# Mutating a minibinder against a cyanobacterial fibrillin-domain protein

The target is a plastid lipid-associated protein/fibrillin conserved domain-containing protein from Cyanobacteriota.

Target sequence: MTDFLATFNQIIDKSSSNPSTKNVYEALISAEKYANQNKIKYDFSQLLGSWQLCFITGTKKSQQQRGNFLKNGFYLPAIASIIINYSIPENLQQNKNQGIIENIVKFGLVQFNVSGVCKFINNKNILAFDFLYLKMFILGAKIYETEIRGGKENETTFWDASLKDLAFFRYFLVDENFICARGKGGGLAFWKKK

Starting binder sequence: HSVGEVEEEFQRTKKQTIRKLRKAMRKIKQYIRDNGGEVVDNGDDKGEDDGDDEDENLTVPAVLMLIFPRPPQLKDAQKFLEILRLILKIVKAL

Co-folded model of the target and the binder:
Amino acid sequence: MTDFLATFNQIIDKSSSNPSTKNVYEALISAEKYANQNKIKYDFSQLLGSWQLCFITGTKKSQQQRGNFLKNGFYLPAIASIIINYSIPENLQQNKNQGIIENIVKFGLVQFNVSGVCKFINNKNILAFDFLYLKMFILGAKIYETEIRGGKENETTFWDASLKDLAFFRYFLVDENFICARGKGGGLAFWKKK
Amino acid sequence: HSVGEVEEEFQRTKKQTIRKLRKAMRKIKQYIRDNGGEVVDNGDDKGEDDGDDEDENLTVPAVLMLIFPRPPQLKDAQKFLEILRLILKIVKAL
Repeated sequence: MTDFLATFNQIIDKSSSNPSTKNVYEALISAEKYANQNKIKYDFSQLLGSWQLCFITGTKKSQQQRGNFLKNGFYLPAIASIIINYSIPENLQQNKNQGIIENIVKFGLVQFNVSGVCKFINNKNILAFDFLYLKMFILGAKIYETEIRGGKENETTFWDASLKDLAFFRYFLVDENFICARGKGGGLAFWKKK
Repeated sequence: HSVGEVEEEFQRTKKQTIRKLRKAMRKIKQYIRDNGGEVVDNGDDKGEDDGDDEDENLTVPAVLMLIFPRPPQLKDAQKFLEILRLILKIVKAL
């Protein structure tokens, strides 16, 4: 019933080799099924903080393009680091389901910080979001920043937008050490606590 | 690690960074063309990293697209391409 936890703990245990991609995929499917069957609900507060992306499957579209050898997903390569961060700034403290999302993407000598707003729909375990700001760094020095996807203007309208018009993650496992979600496009992702 | 070993690791990381930037630029150029945009092709995405290593096909834009559930608008993609060109120029000069 909870055998998927052993697989996930193996990923975060530095003294162990990683499970096979097939085992991780099957564990993610099992965890999703378990959460759906048991109608598990999470609070946005459990998502707060930083999480490191470890494993991802492609979307349905990308898997068809790359053939069957990517069916079970893949681990991120050692040169790449993707950290997602959730926080609640003071101006949003009155609504505990509203916050800031940031993706910190680093590979080699460069880093991209993509940030925006998010809202959590706790009866569905859905985190809806939009990325509205981009910053870029080389060797730790910021070289560029800009608004994207309408920036501040679209931030204002985000709170009233319906889910059909937004990107989202459906979280099916939120633990102190790792989180797992399925994206709107059908891909699965596993993050460990940073 | 000796100073020579640190320099070798930096050059290896630099080469890998350039390779990933070139792959990212190729993917963004293709996205722009597929969506009716124009791309000035100055050959800046060509280099020795043209191998067939599929597990190394993760690039900054490809990784970003895996965590963004929908593609950027055309104008954002063109802006991102110009930013990648600047970054590549700077990294090559290191």

All structures and binding effects described here are computed predictions, not measurements.

## Candidate 1: Val60→Leu and Ile67→Leu

Together, Val60→Leu and Ile67→Leu leave predicted affinity about level with the starting design, our first baseline. Both sit in the binder's helix 2. Val60 has no stable partner, and Leu60 only grazes target Phe107. Ile67 brushes target Val105 and Phe131, and Leu67 adds equally faint contacts with target Ile82 and Asn103. Neither leucine packs firmly, and binder Arg70 loses its salt bridge to target Asp130. Neither mutation is kept.

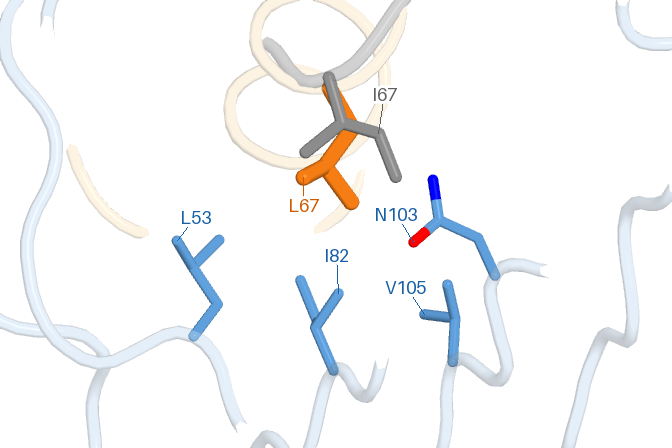
Ile67→Leu, with the old side chain in gray, the new one in orange, and target Leu53, Ile82, Asn103 and Val105 in blue. In every panel, a dashed line is a polar contact in that particular model; the discussion ignores those that don't recur across predictions.

## Candidate 2: Leu84→Arg

With Leu84→Arg in place, predicted binding is far weaker than for the baseline. Leu84, in helix 3, rests against target Phe112, whereas the arginine variant cannot be placed reliably on the target. A likely reason is the cost of burying a charge in a hydrophobic patch. Leu84 stays.

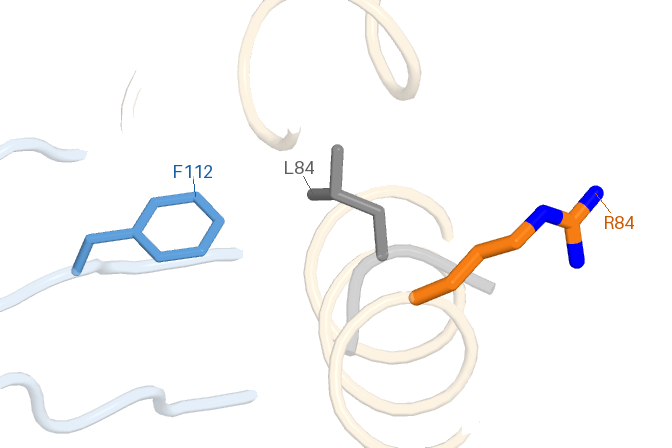
Leu84→Arg beside target Phe112, with the variant superimposed on the baseline's pose.

## Candidate 3: Gln16→Arg

For Gln16→Arg, predicted binding moves downward. Gln16, in helix 1, lies against target Ile79. A longer, charged side chain may suit that nonpolar neighbor less well, but the variant's placement is too uncertain to tell. We keep the glutamine.

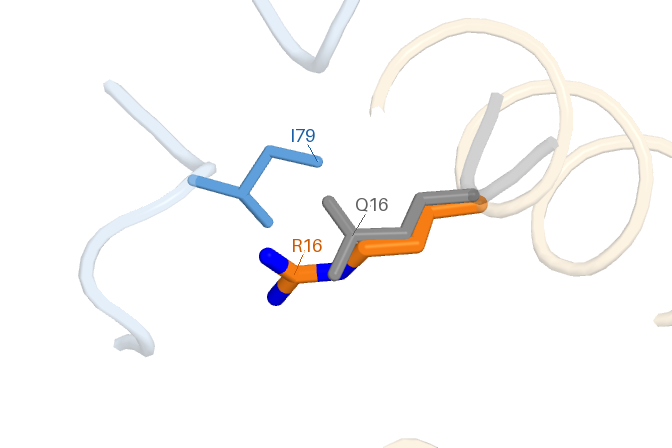
Gln16→Arg beside target Ile79.

## Candidate 4: Thr17→Phe

In this model, Thr17→Phe appears to leave the binder much worse at binding. From helix 1, Thr17 hydrogen-bonds to the backbone of target Leu109 and nestles against target Leu109 and Val110. No dependable binding geometry emerges for the variant. Phenylalanine lacks the hydroxyl for that bond, and its ring is probably too large for the space. The baseline stands.

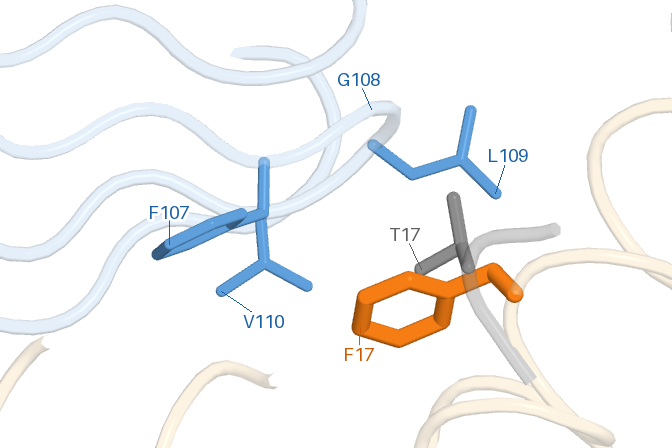
Thr17→Phe with target Phe107, Gly108, Leu109 and Val110.

## Candidate 5: Gln73→Leu

Predicted engagement of the target strengthens with Gln73→Leu. Neither side chain at this binder loop position holds a lasting contact with the target, and binder Lys79 loses its hydrogen bond to target Thr146, so the contacts do not explain the gain. This candidate becomes the baseline.

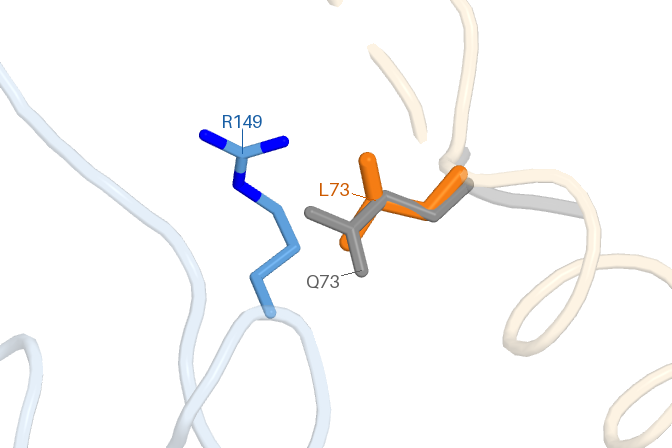
Gln73→Leu with target Arg149.

## Candidate 6: Ile67→Leu

The Ile67→Leu mutation, now without Val60→Leu, compromises predicted affinity. In this baseline Ile67 packs against target Val114. Leucine keeps that contact and adds target Val105, while binder Lys79 regains its hydrogen bond to target Thr146.

More contacts need not mean a better fit. Isoleucine's branching may suit this strand surface better, though the neutral result of candidate 1 suggests that any preference depends on the surrounding sequence. Ile67 stays.

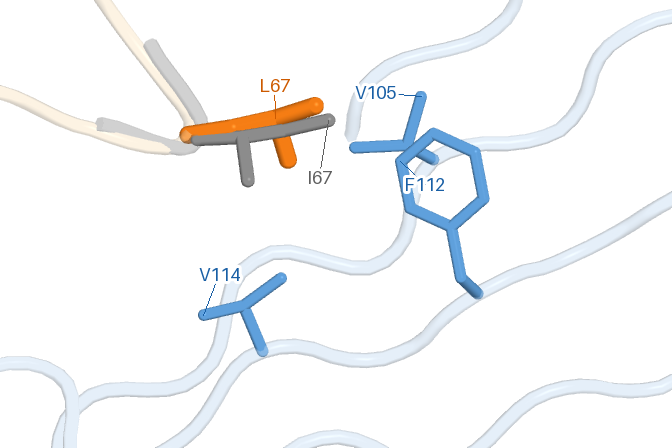
Ile67→Leu with target Val105, Phe112 and Val114.

## Candidate 7: Lys20→Ile

With Lys20→Ile in place, modelled binding is far stronger than for the baseline. Lys20, in helix 1, leans on target Phe107, while isoleucine reaches both target Phe107 and Ile79. A branched hydrocarbon plausibly covers this nonpolar patch without bringing a charge near it.

Contacts from helix 2 also shift: binder Thr59 trades target Pro77 for Phe107, and binder Leu58 leaves target Leu70. Ile20 joins Leu73 in the baseline.

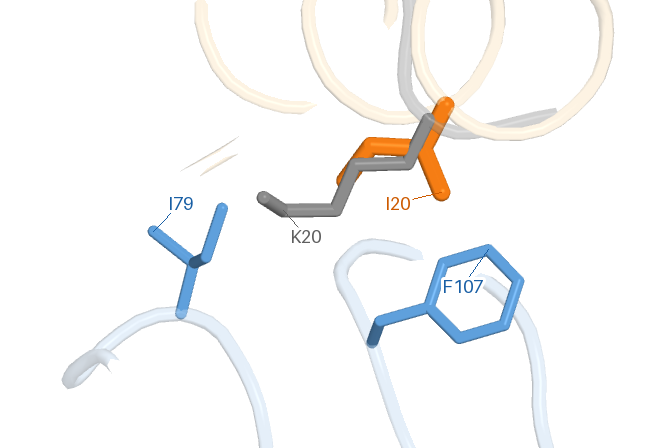
Lys20→Ile with target Ile79 and Phe107.

## Candidate 8: Leu21→Phe and Ala62→Ile

For Leu21→Phe with Ala62→Ile, the predicted change in binding is downward. In helix 1, Phe21 keeps leucine's contact with target Phe107 and extends to target Val110 and Phe112. In helix 2, Ile62 keeps alanine's contact with target Phe74 and adds target Ile56 and Leu76.

Meanwhile, target Val110 swaps binder Thr17 for Ile87, and binder Val91 loses target Ile138. The added bulk may disturb neighboring packing, but we cannot assign the loss to either mutation. Both are dropped.

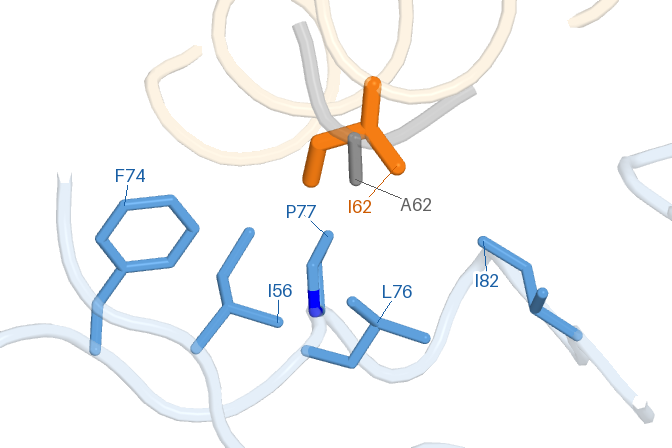
Ala62→Ile with target Ile56, Phe74, Leu76, Pro77 and Ile82.

## Candidate 9: Met65→Asn and Lys79→Asn

In this model, Met65→Asn and Lys79→Asn together appear to make little difference to binding. Met65, in helix 2, only skims target Ile56 and Thr57. Lys79, in helix 3, lies along target Thr146 and hydrogen-bonds to it and to the backbone of target Glu147. Neither asparagine finds a regular partner.

Elsewhere, binder Glu54 gains target Phe69, while binder Thr59 and Ala62 lose target Phe107 and Phe74, respectively. The lysine's hydrogen bonds may be worth little because water competes for them. The baseline is unchanged.

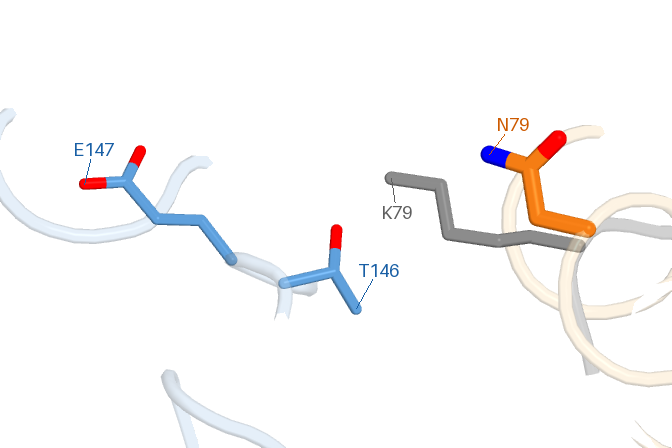
Lys79→Asn with target Thr146 and Glu147.

## Candidate 10: Leu66→Ala and Phe80→Trp

Computed engagement of the target intensifies with Leu66→Ala and Phe80→Trp. In helix 2, Ala66 gives up leucine's packing against target Leu53 and Asn103, but keeps the contact with target Ile82 and the backbone hydrogen bond to Asn103. In helix 3, Trp80 retains phenylalanine's contacts with target Phe112 and Leu134 and also reaches target Val114.

Binder Asp55, Thr59 and Pro61 pick up target Ile79, Ala80 and Phe74, respectively, while binder Ala62, Ile67 and Val91 lose target Phe74, Phe112 and Ile138. The larger ring may fill hydrophobic space while alanine lets helix 2 resettle, but neither mutation is tested alone. Both enter the baseline.

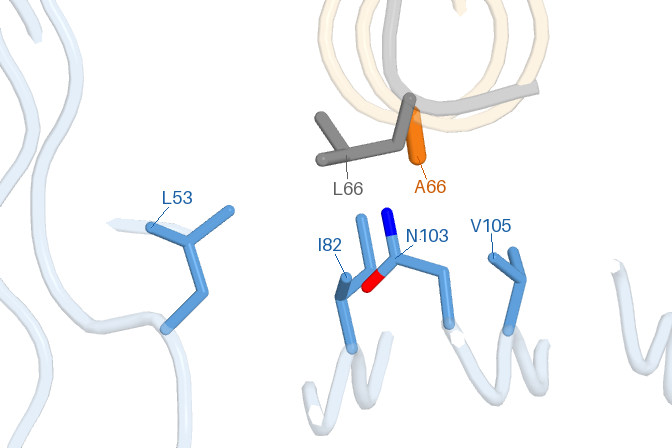
Leu66→Ala with target Leu53, Ile82, Asn103 and Val105.

## Candidate 11: Asn42→Asp

The Asn42→Asp mutation spares predicted affinity. This loop position has no persistent target contact in either form, so the new charge probably faces solvent. Binder Met65 loses touch with target Gly58 at no evident cost. The mutation is not carried forward.

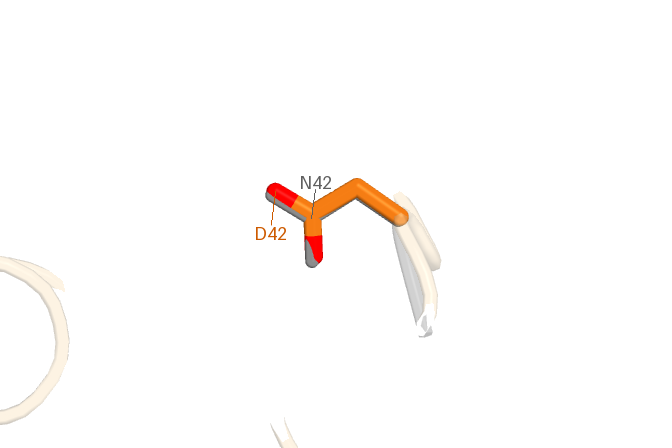
Asn42→Asp, with no target residue near enough to draw.

## Candidate 12: Lys79→His

With Lys79→His in place, expected binding is about the same as for the baseline. Histidine exchanges lysine's hydrogen bonds to target Thr146 and Glu147 for packing against target Ile148. Binder Ala62 regains target Phe74, and binder Ile83 loses target Tyr144. As in candidate 9, those hydrogen bonds look dispensable, but with no gain we retain Lys79.

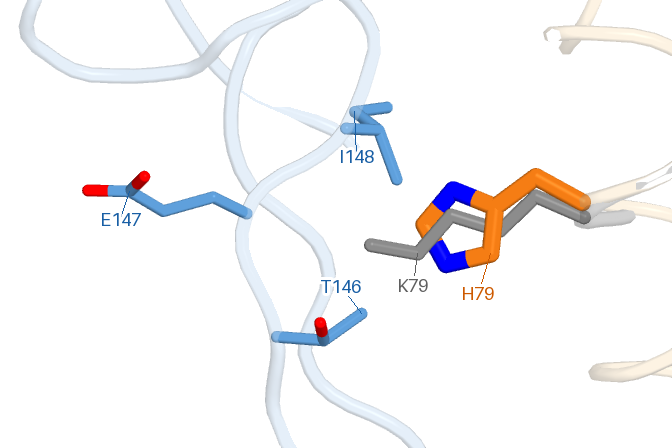
Lys79→His with target Thr146, Glu147 and Ile148.

## Candidate 13: Thr59→Phe and Arg70→Phe

For Thr59→Phe with Arg70→Phe, predicted binding moves sharply downward. In helix 2, Phe59 keeps threonine's contacts with target Ala80 and Phe107 and adds target Pro77 and Ile82. However, binder Asp55, Leu58 and Val63 all lose packing, which suggests crowding.

In the loop that follows, Arg70 hydrogen-bonds to the backbone of target Asp165 and lies against target Leu166 and Ala167, despite the nearby positive charges of target Arg149 and Lys184. Phe70 meets only Lys184. Binder Lys27 also comes close to the like-charged target Arg66. Either mutation could be responsible, and neither is kept.

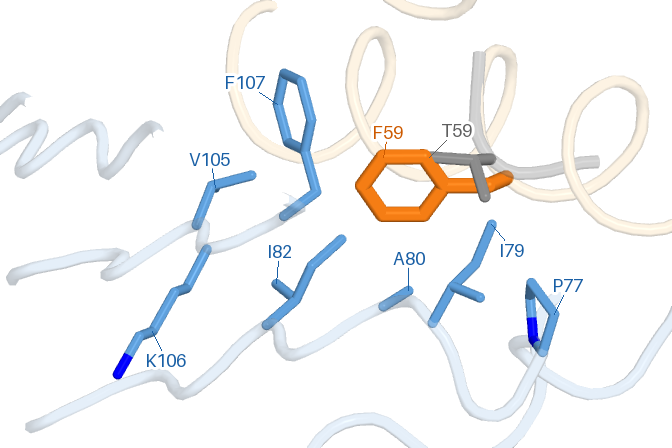
Thr59→Phe with target Pro77, Ile79, Ala80, Ile82, Val105, Lys106 and Phe107.

## Candidate 14: Glu56→Asp

In this model, Glu56→Asp appears to leave the binder no better or worse at binding. Glu56, in helix 2, scarcely reaches target Ile79, and the shorter aspartate has no consistent contact. Among other shifts, target Ile79 swaps binder Asp55 for Ile20. A charge-preserving change at the rim plausibly matters little. Glu56 stays.

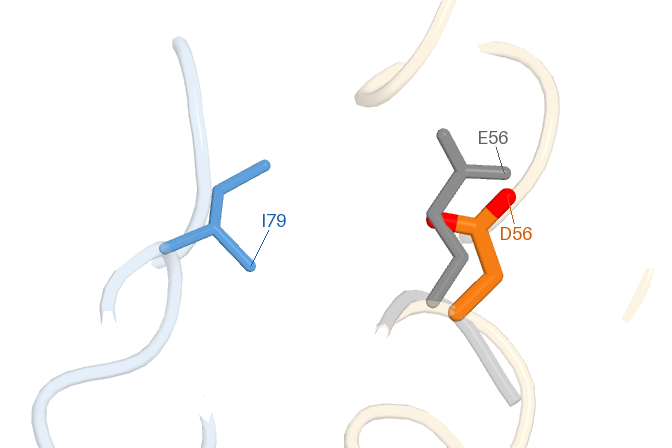
Glu56→Asp with target Ile79.

## Candidate 15: Tyr31→Gln

Predicted engagement of the target persists essentially unchanged with Tyr31→Gln. Neither residue at this helix 1 position settles against the target, which probably explains the tolerance. Binder Met65 again loses target Gly58. The baseline stands.

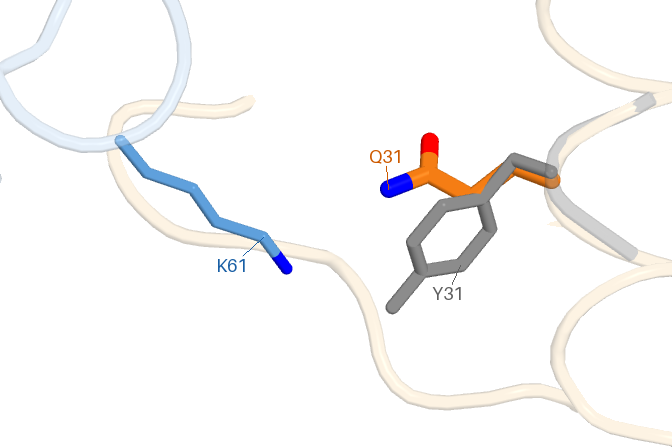
Tyr31→Gln with target Lys61.

## The resulting design

The best design overall is candidate 10, which carries Lys20→Ile, Leu66→Ala, Gln73→Leu and Phe80→Trp. It is predicted to bind far better than the starting design, and its interface is modelled with confidence.

Final binder sequence: HSVGEVEEEFQRTKKQTIRILRKAMRKIKQYIRDNGGEVVDNGDDKGEDDGDDEDENLTVPAVLMAIFPRPPLLKDAQKWLEILRLILKIVKAL

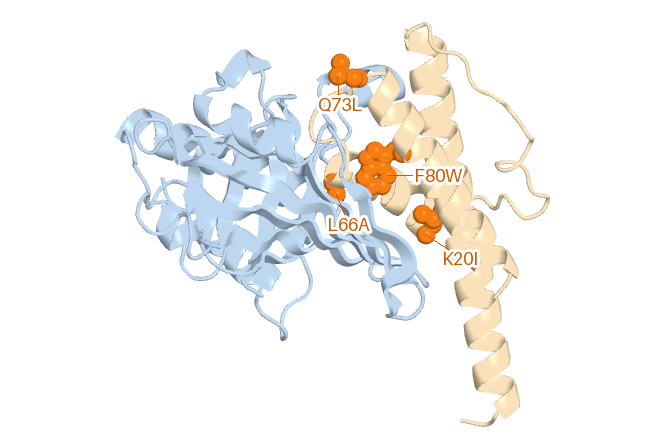
The whole final complex, with the target in pale blue, the binder in pale orange and the side chains that differ from the start as orange spheres.

## What this target wants from a binder

The predictions favor well-fitted hydrophobic side chains across the target surface around Phe107, Leu109, Val110 and Phe112. On the binder's helix 1, that means isoleucine over lysine at position 20, a small hydrogen-bonding threonine at 17, and Phe10 and Leu21 packing alongside. On helix 3, it means leucine at 84 and a large aromatic at 80, where tryptophan is favored in combination with Ala66. Binder Ile83, Ile87 and Ile90 extend the packing over target Leu134, Met136 and Ile138. In the binder's loop, Leu73 is favored without a clear structural reason, and Arg70 is prudent to keep for its hydrogen bond to the target backbone.

The predictions disfavor arginine at binder positions 16 and 84, phenylalanine at 17 and, in at least one background, leucine at 67. They also disfavor pairing Phe21 with Ile62, or Phe59 with Phe70, so hydrophobic bulk alone is not enough. Binder positions 31, 42, 56 and 79 tolerate the substitutions tried but gain nothing from them.